Biochemist: This site mixes greasy leucines and isoleucines with amides and charges. How does a binder cover the former without stranding the latter away from water? The target is a DUF4174 domain-containing protein from Bacteroidota: MNYLKKILFALPLFGALLGSAQDLSKHKWENRLILLITDDENNSTFKSQIVEFRKDLTGLNERKLIIYQVMPGEYKTGLNGETKIKSSRLYKDYKKSDAGFEVVLLGLDGGVKLQQNELLSLEKLYATIDAMPMRRREIERK

The starting nanobody is: DVQLQESGGGLVQAGGSLRLSCAASGSIFSIYFMGWWRQAPGKEREFVARINRKGNTFLADSVKGRFTISIDSAENTLALQMNRLKPEDTAVYYCFALNVLGYWGQGTQVTVSS

This is the structural model for those sequences.
């Protein structure tokens, strides 16, 4: 009896954790994700990456990209970055190097398709995405 | 750019209902989905619900069965129907619209009294 009560009280915490992971997983098969991971919003490569992506918003949108700007204790959604959401989960799960900036591309399946510390050009991004089977199907349906 | 304007917030007693609206204007054709986040005093902003262009919805577990999200594409208006409201639902509710840029409304206050 006491163990069942403890399990029931723990379910909301476990559900909240799954809800956070499910926020990313619910993009699965809907959107591709880019994580722009920076230790400092003033990092020059991070700033240049924002500028690079702003060069072709139509091309990014056609590829169904969602962008997260990720810092150690918070993240922002989109290139506009209007609202900070406190979380360390994305940084902990996806930052792999000691570099001050990383960019990560997640495919429709949620798998990491590209991760690098230097600026990701639109050309390389599009070449990577456009080679994917699901992207080819999107183009054929047009 | 996209501009979002929320309305329909207010004071309601527990067990009651409210309907929030969010009017979207501007370059809306590139929006993947729209939705709602909320922020209670002293707490972090949390996801509530979203709907994509095909009408597919996703709701947070805390509001499933009580809240319904819908969109009127003819009027570019997002709605959140909130039923069986609880004091825990008290928050500022923010409309959001997502494409590569991301857009947020200014918020509307919902207060649920016992």
């Amino acid at each position: 009896m006491n163990y069942l009560k403890k399990i029931l009280f723990a379910l909301p915490l476990f559900g909240a954790l799954l809800g956070s992971a499910q926020d990313l997983s619910k993009h699965k098969w809907e959107n591709r994700l880019i994580l722009l991971i920076t230790d400092d919003e003033n990092n020059s490569t991070f700033k240049s990456q924002i500028v690079e992506f702003r060069k072709d918003l139509t091309g990014l949108n056609e590829r169904k990209l969602i962008i997260y700007q990720v810092m150690p204790g918070e993240y922002k959604t989109g290139l506009n970055g209007e609202t900070k959401i406190k979380s360390s989960r994305l940084y902990k799960d996806y930052k792999k190097s000691d570099a001050g900036f990383e960019v990560v591309l997640l495919g429709l399946d949620g798998g990491v398709k590209l991760q690098q510390n230097e600026l990701l050009s639109l050309e390389k991004l599009y070449a990577t995405i456009d080679a994917m089977p699901m992207r080819r199907r999107e183009i054929e349906r047009k | 750019d996209v501009q979002l304007q929320e309305s329909g917030g207010g004071l309601v007693q527990a067990g009651g209902s409210l309907r929030l609206s969010c009017a979207a204007s501007g370059s809306i054709f590139s929006i993947y989905f729209m939705g709602w986040w909320r922020q209670a005093p002293g707490k972090e902003r949390e996801f509530v619900a979203r709907i994509n262009r095909k009408g597919n919805t996703f709701l947070a577990d805390s509001v499933k069965g009580r809240f319904t999200i819908s969109i009127d594409s003819a009027e570019n208006t997002l709605a959140l129907q909130m039923n069986r409201l609880k004091p825990e639902d008290t928050a500022v509710y923010y409309c959001f619209a997502l494409n590569v840029l991301g857009y947020w409304g200014q918020g509307t206050q919902v207060t649920v009294s016992s």

Structural biologist: Its CDR3 lies against target helix, strand and loop residues, with CDR1, CDR2 and framework contacts alongside. Numbering is sequential along each chain. Every structure here is modeled, and every binding outcome is a prediction drawn from those models.

Biochemist: What does Y103->L in CDR3 do to the interaction?

Structural biologist: It is predicted to loosen it. The tyrosine only grazes target N80 and E82, and leucine just N80. Binder Y32 also loses hydrogen bonds to target N61 and L65, so the cost may be indirect.

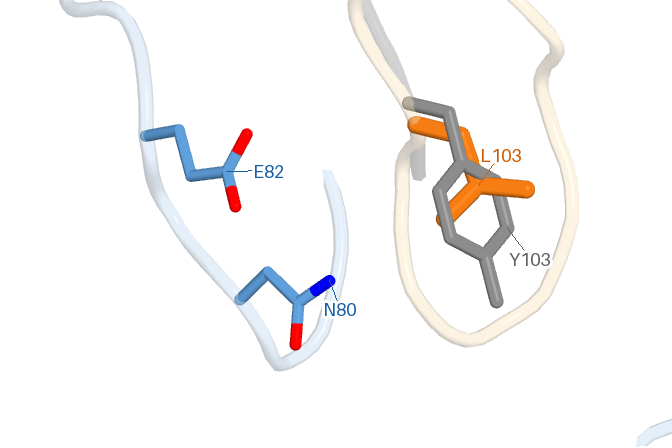
Y103->L near target N80 and E82, with the old side chain gray, the new one orange and target residues blue. Here and below, any dashes link polar atoms that lie close in one sampled model; some don't hold up in repeat predictions, and the text doesn't count them.

Biochemist: Does F33->E in CDR1 disrupt association?

Structural biologist: No, predicted association improves, making this the best design so far. Phenylalanine packs against target H27 and I66, whereas glutamate hydrogen-bonds to target N31. That polar pairing may help, although binder Y32 loses its hold on target N61 and K64.

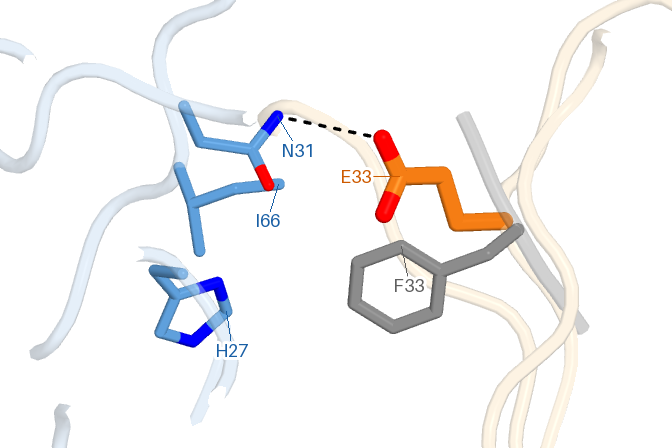
F33->E with target H27, N31 and I66.

Biochemist: With E33 kept, would L98->D in CDR3 raise or lower binding?

Structural biologist: Lower it sharply, by prediction. Both residues touch target I66, but aspartate probably pays to shed water beside that hydrocarbon. Binder V100 also loses target I67.

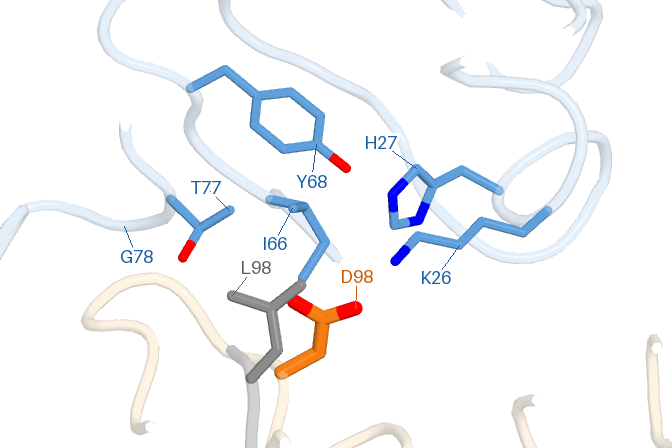
L98->D with target I66, Y68 and T77.

Biochemist: Does F58->Y in CDR2 leave affinity intact?

Structural biologist: Yes, predicted affinity is about the same. Packing against target E30 becomes a hydrogen bond, which may only repay the water it displaces. F58 stays.

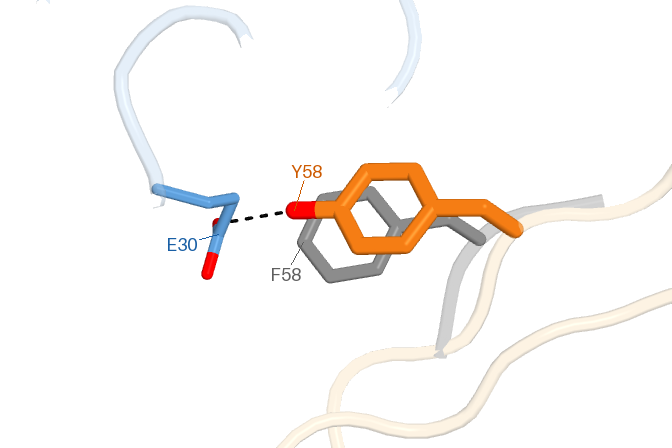
F58->Y beside target E30.

Biochemist: Is binding worse or better with N99->I, V100->F and G102->S in CDR3?

Structural biologist: Much worse in the prediction, with no reliable pose. Binder V100 normally nestles among target L57, L60, N61, L65 and I67, while N99 touches target N61 and the G102 backbone bonds to target N80. Phenylalanine may be too bulky, but the substitutions cannot be separated.

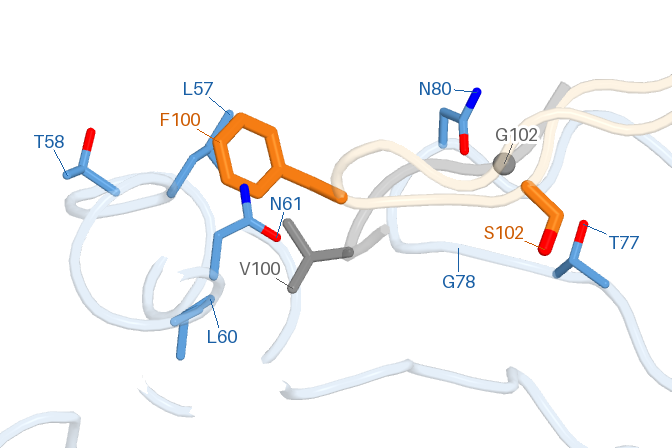
V100->F and G102->S laid onto the earlier pose, near target L57, L60, N61 and N80.

Biochemist: What do E33->P, N99->W and Y103->H do to the interaction?

Structural biologist: They loosen it greatly in the model. Proline exchanges the bond to target N31 for packing on H27, tryptophan hydrogen-bonds to target N61, and histidine drops tyrosine's contact with target E82. The binder shifts, losing contacts with target I66 and L57 from its L98 and V100.

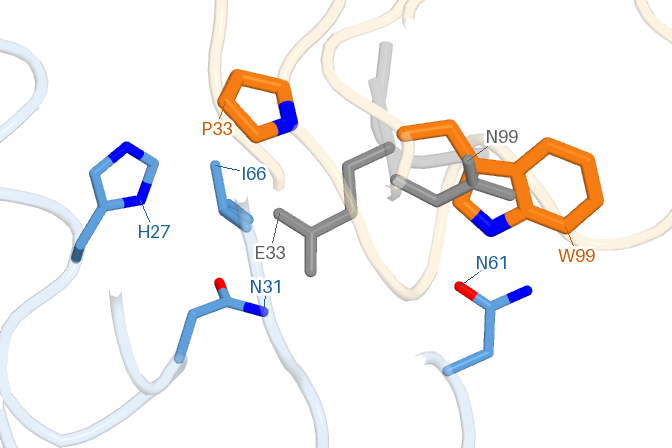
N99->W and E33->P with target H27, N31, N61 and I66.

Biochemist: Does N99->G alone disrupt association?

Structural biologist: No, predicted association is essentially unaffected. Asparagine's packing on target N61 gives way to a backbone hydrogen bond with target I67. The side chain seems dispensable, but with no gain, N99 stays.

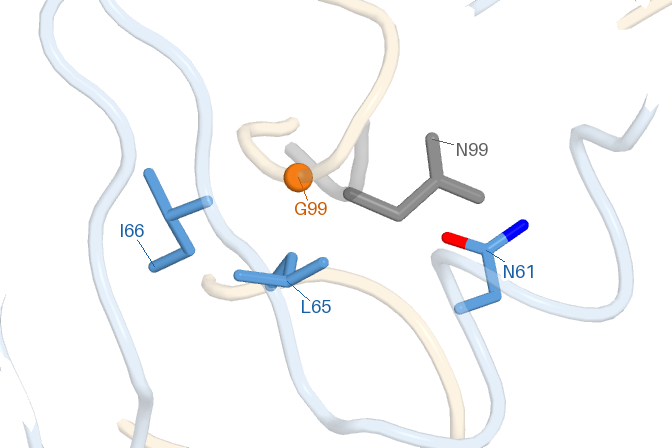
N99->G with target N61, L65 and I66.

Biochemist: Would L98->Y with V100->S raise or lower binding?

Structural biologist: The model lowers it steeply and finds no dependable pose. Serine would offer little to the hydrophobic target residues around V100, and tyrosine might crowd target I66. Either could be responsible.

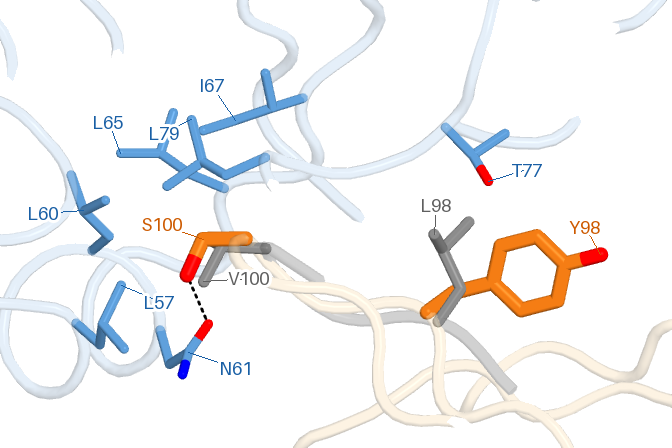
V100->S and L98->Y with target L57, L60, I67 and T77.

Biochemist: Does L101->V in CDR3 leave affinity intact?

Structural biologist: No, predicted affinity plunges. Leucine packs on target N80, while the shorter valine only brushes it, L57 and L79. The pose moves, and binder R50 and N52 lose hydrogen bonds to target K26 and E30. Reach may matter here, or branching beside the backbone may distort the loop.

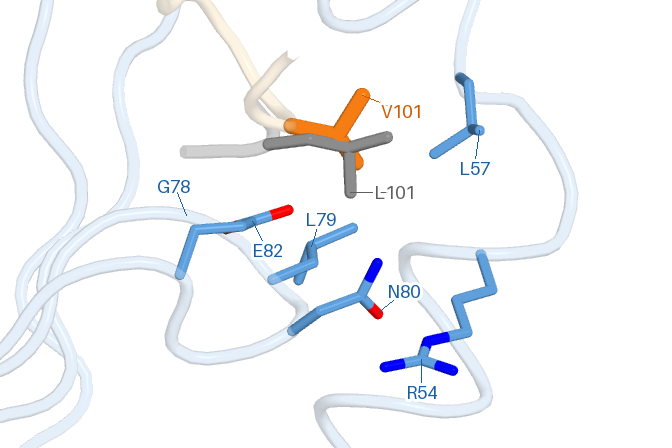
L101->V with target L57, L79 and N80.

Biochemist: Is binding worse or better with E33->P alone?

Structural biologist: Far worse, the model suggests, and no convincing pose emerges. Proline cannot make glutamate's bond to target N31, and its ring removes a backbone NH and may bend CDR1. It could alone explain the earlier loss with W99 and H103.

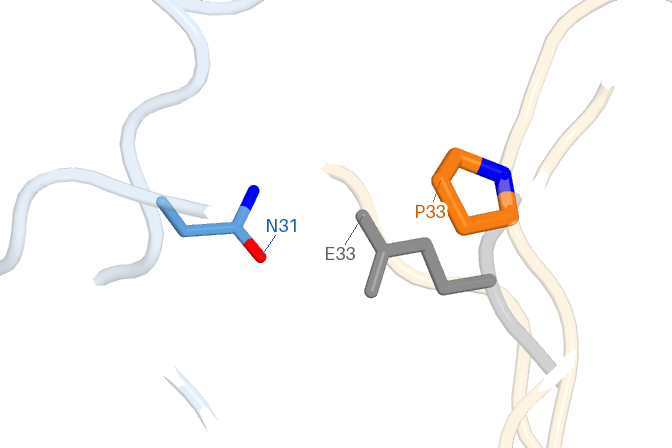
E33->P beside target N31.

Biochemist: What do N99->F, V100->N and G102->K do to the interaction?

Structural biologist: They are predicted to loosen it severely, leaving no trustworthy pose. Asparagine would put an amide among the target leucines around V100, while much larger residues replace those meeting target N61 and N80. No single cause is isolated.

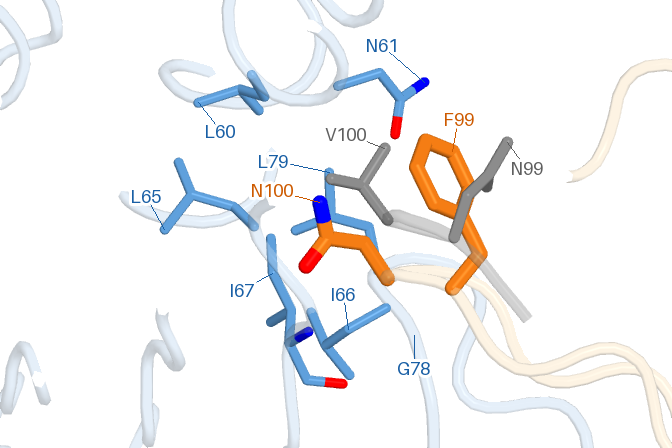
V100->N and N99->F laid onto the earlier pose, near target L60, N61, I67 and L79.

Biochemist: Do R50->K in CDR2 and L98->V disrupt association?

Structural biologist: No, predicted association strengthens, and both enter the best design so far. Lysine keeps arginine's hydrogen bond to the backbone of target K26. Valine retains target I66 and adds T77, so a compact hydrophobe may suit those strands, though lysine could contribute too.

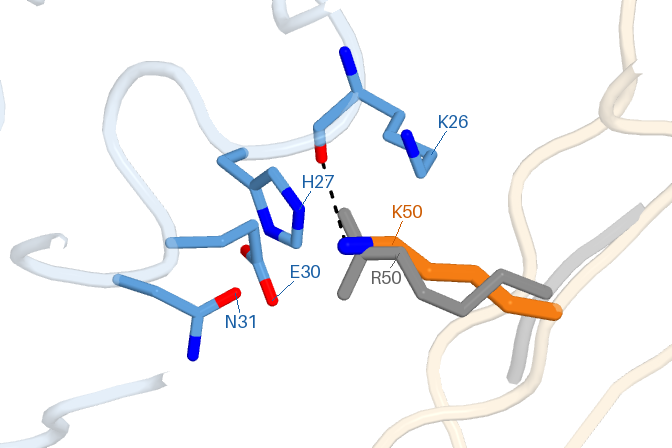
R50->K with target K26, H27, E30 and N31.

Biochemist: From there, would E33->F, K50->R and G102->A raise or lower binding?

Structural biologist: Raise it, by prediction, and all three are kept. Binder E33 has come to sit near the like charge of target E30; phenylalanine removes that and packs on target I66. Arginine, unlike lysine, makes no steady contact. Alanine keeps the backbone bond to target N80 and adds packing on T77. The pose shifts, and binder Y32 regains its bond to target N61. The credit cannot be divided, but position 33's preference may depend on its surroundings.

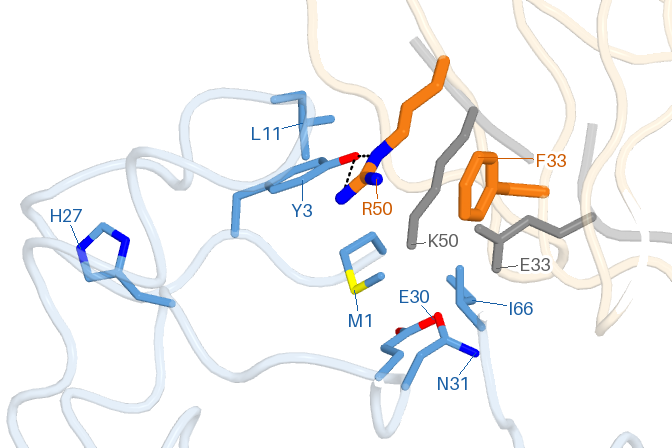
K50->R and E33->F with target H27, E30, N31 and I66.

Biochemist: Do F33->D, V98->I and L101->Y leave affinity intact?

Structural biologist: No, predicted affinity drops. Aspartate gives up target I66 and scarcely reaches N31. Isoleucine still meets target I66, and tyrosine keeps leucine's contacts with target L57, L79 and N80. The binder shifts, its S30 losing contact with target N61 and its Y32 the hydrogen bond there. Weaker CDR1 contact is a plausible cause.

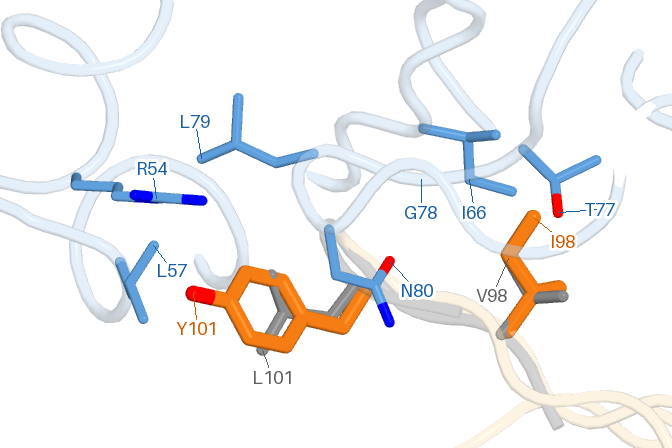
L101->Y and V98->I with target L57, I66, L79 and N80.

Biochemist: Is binding worse or better with N52->F and N56->D in CDR2?

Structural biologist: Worse, as modeled. Phenylalanine replaces a hydrogen bond to target E30 with simple packing, and aspartate puts a negative charge near E30 where asparagine hardly touches it. Both seem poor company for a carboxylate.

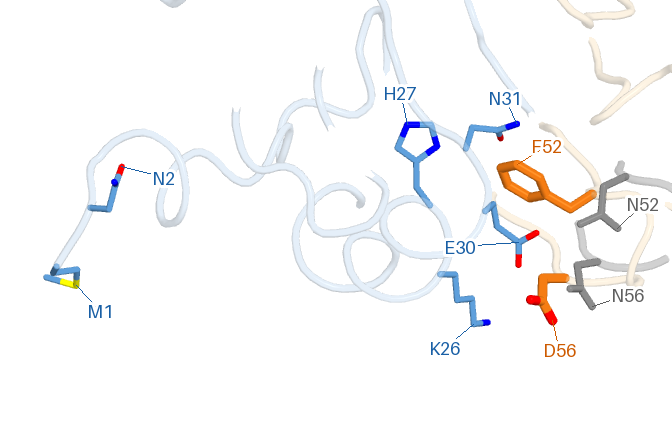
N52->F and N56->D with target K26, E30 and N31.

Biochemist: Which design is best overall?

Structural biologist: The one from the step combining E33->F, K50->R and G102->A: DVQLQESGGGLVQAGGSLRLSCAASGSIFSIYFMGWWRQAPGKEREFVARINRKGNTFLADSVKGRFTISIDSAENTLALQMNRLKPEDTAVYYCFAVNVLAYWGQGTQVTVSS

Positions 33 and 50 have reverted, leaving only L98->V and G102->A. It is predicted to bind far better than the start, with a confidently modeled interface.

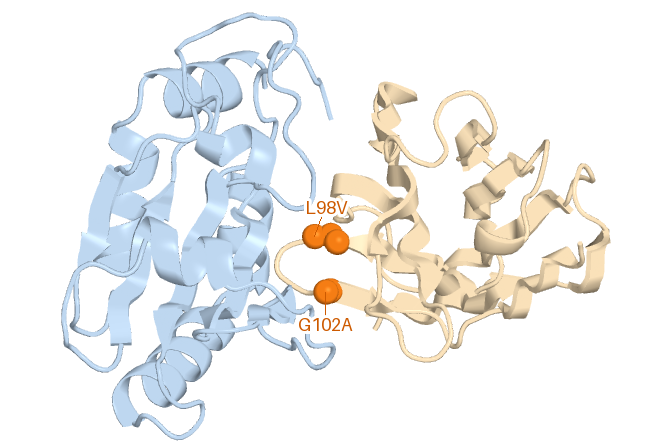
The final complex, target pale blue and binder pale orange, with side chains that differ from the start as orange spheres.

Biochemist: So what does this target want from a binder?

Structural biologist: The predictions favor a hydrophobic CDR3 with backbone hydrogen bonds to target N61, L79 and N80. Binder V100 sits among target L57, L60 and I67, with L101 against target L57, L79 and N80. Compact V98 and A102 cover target I66 and T77, while position 99 tolerates glycine. Alongside, binder Y32 bonds to target N61 and L65, and N52 to target E30. Position 33 accepts phenylalanine or, in context, glutamate.

The predictions disfavor proline at binder position 33, aspartate at 98, valine at 101 and leucine at 103. Replacing V100, or losing a hydrogen bond while adding negative charge beside target E30, also looks risky, though that evidence comes from combined substitutions.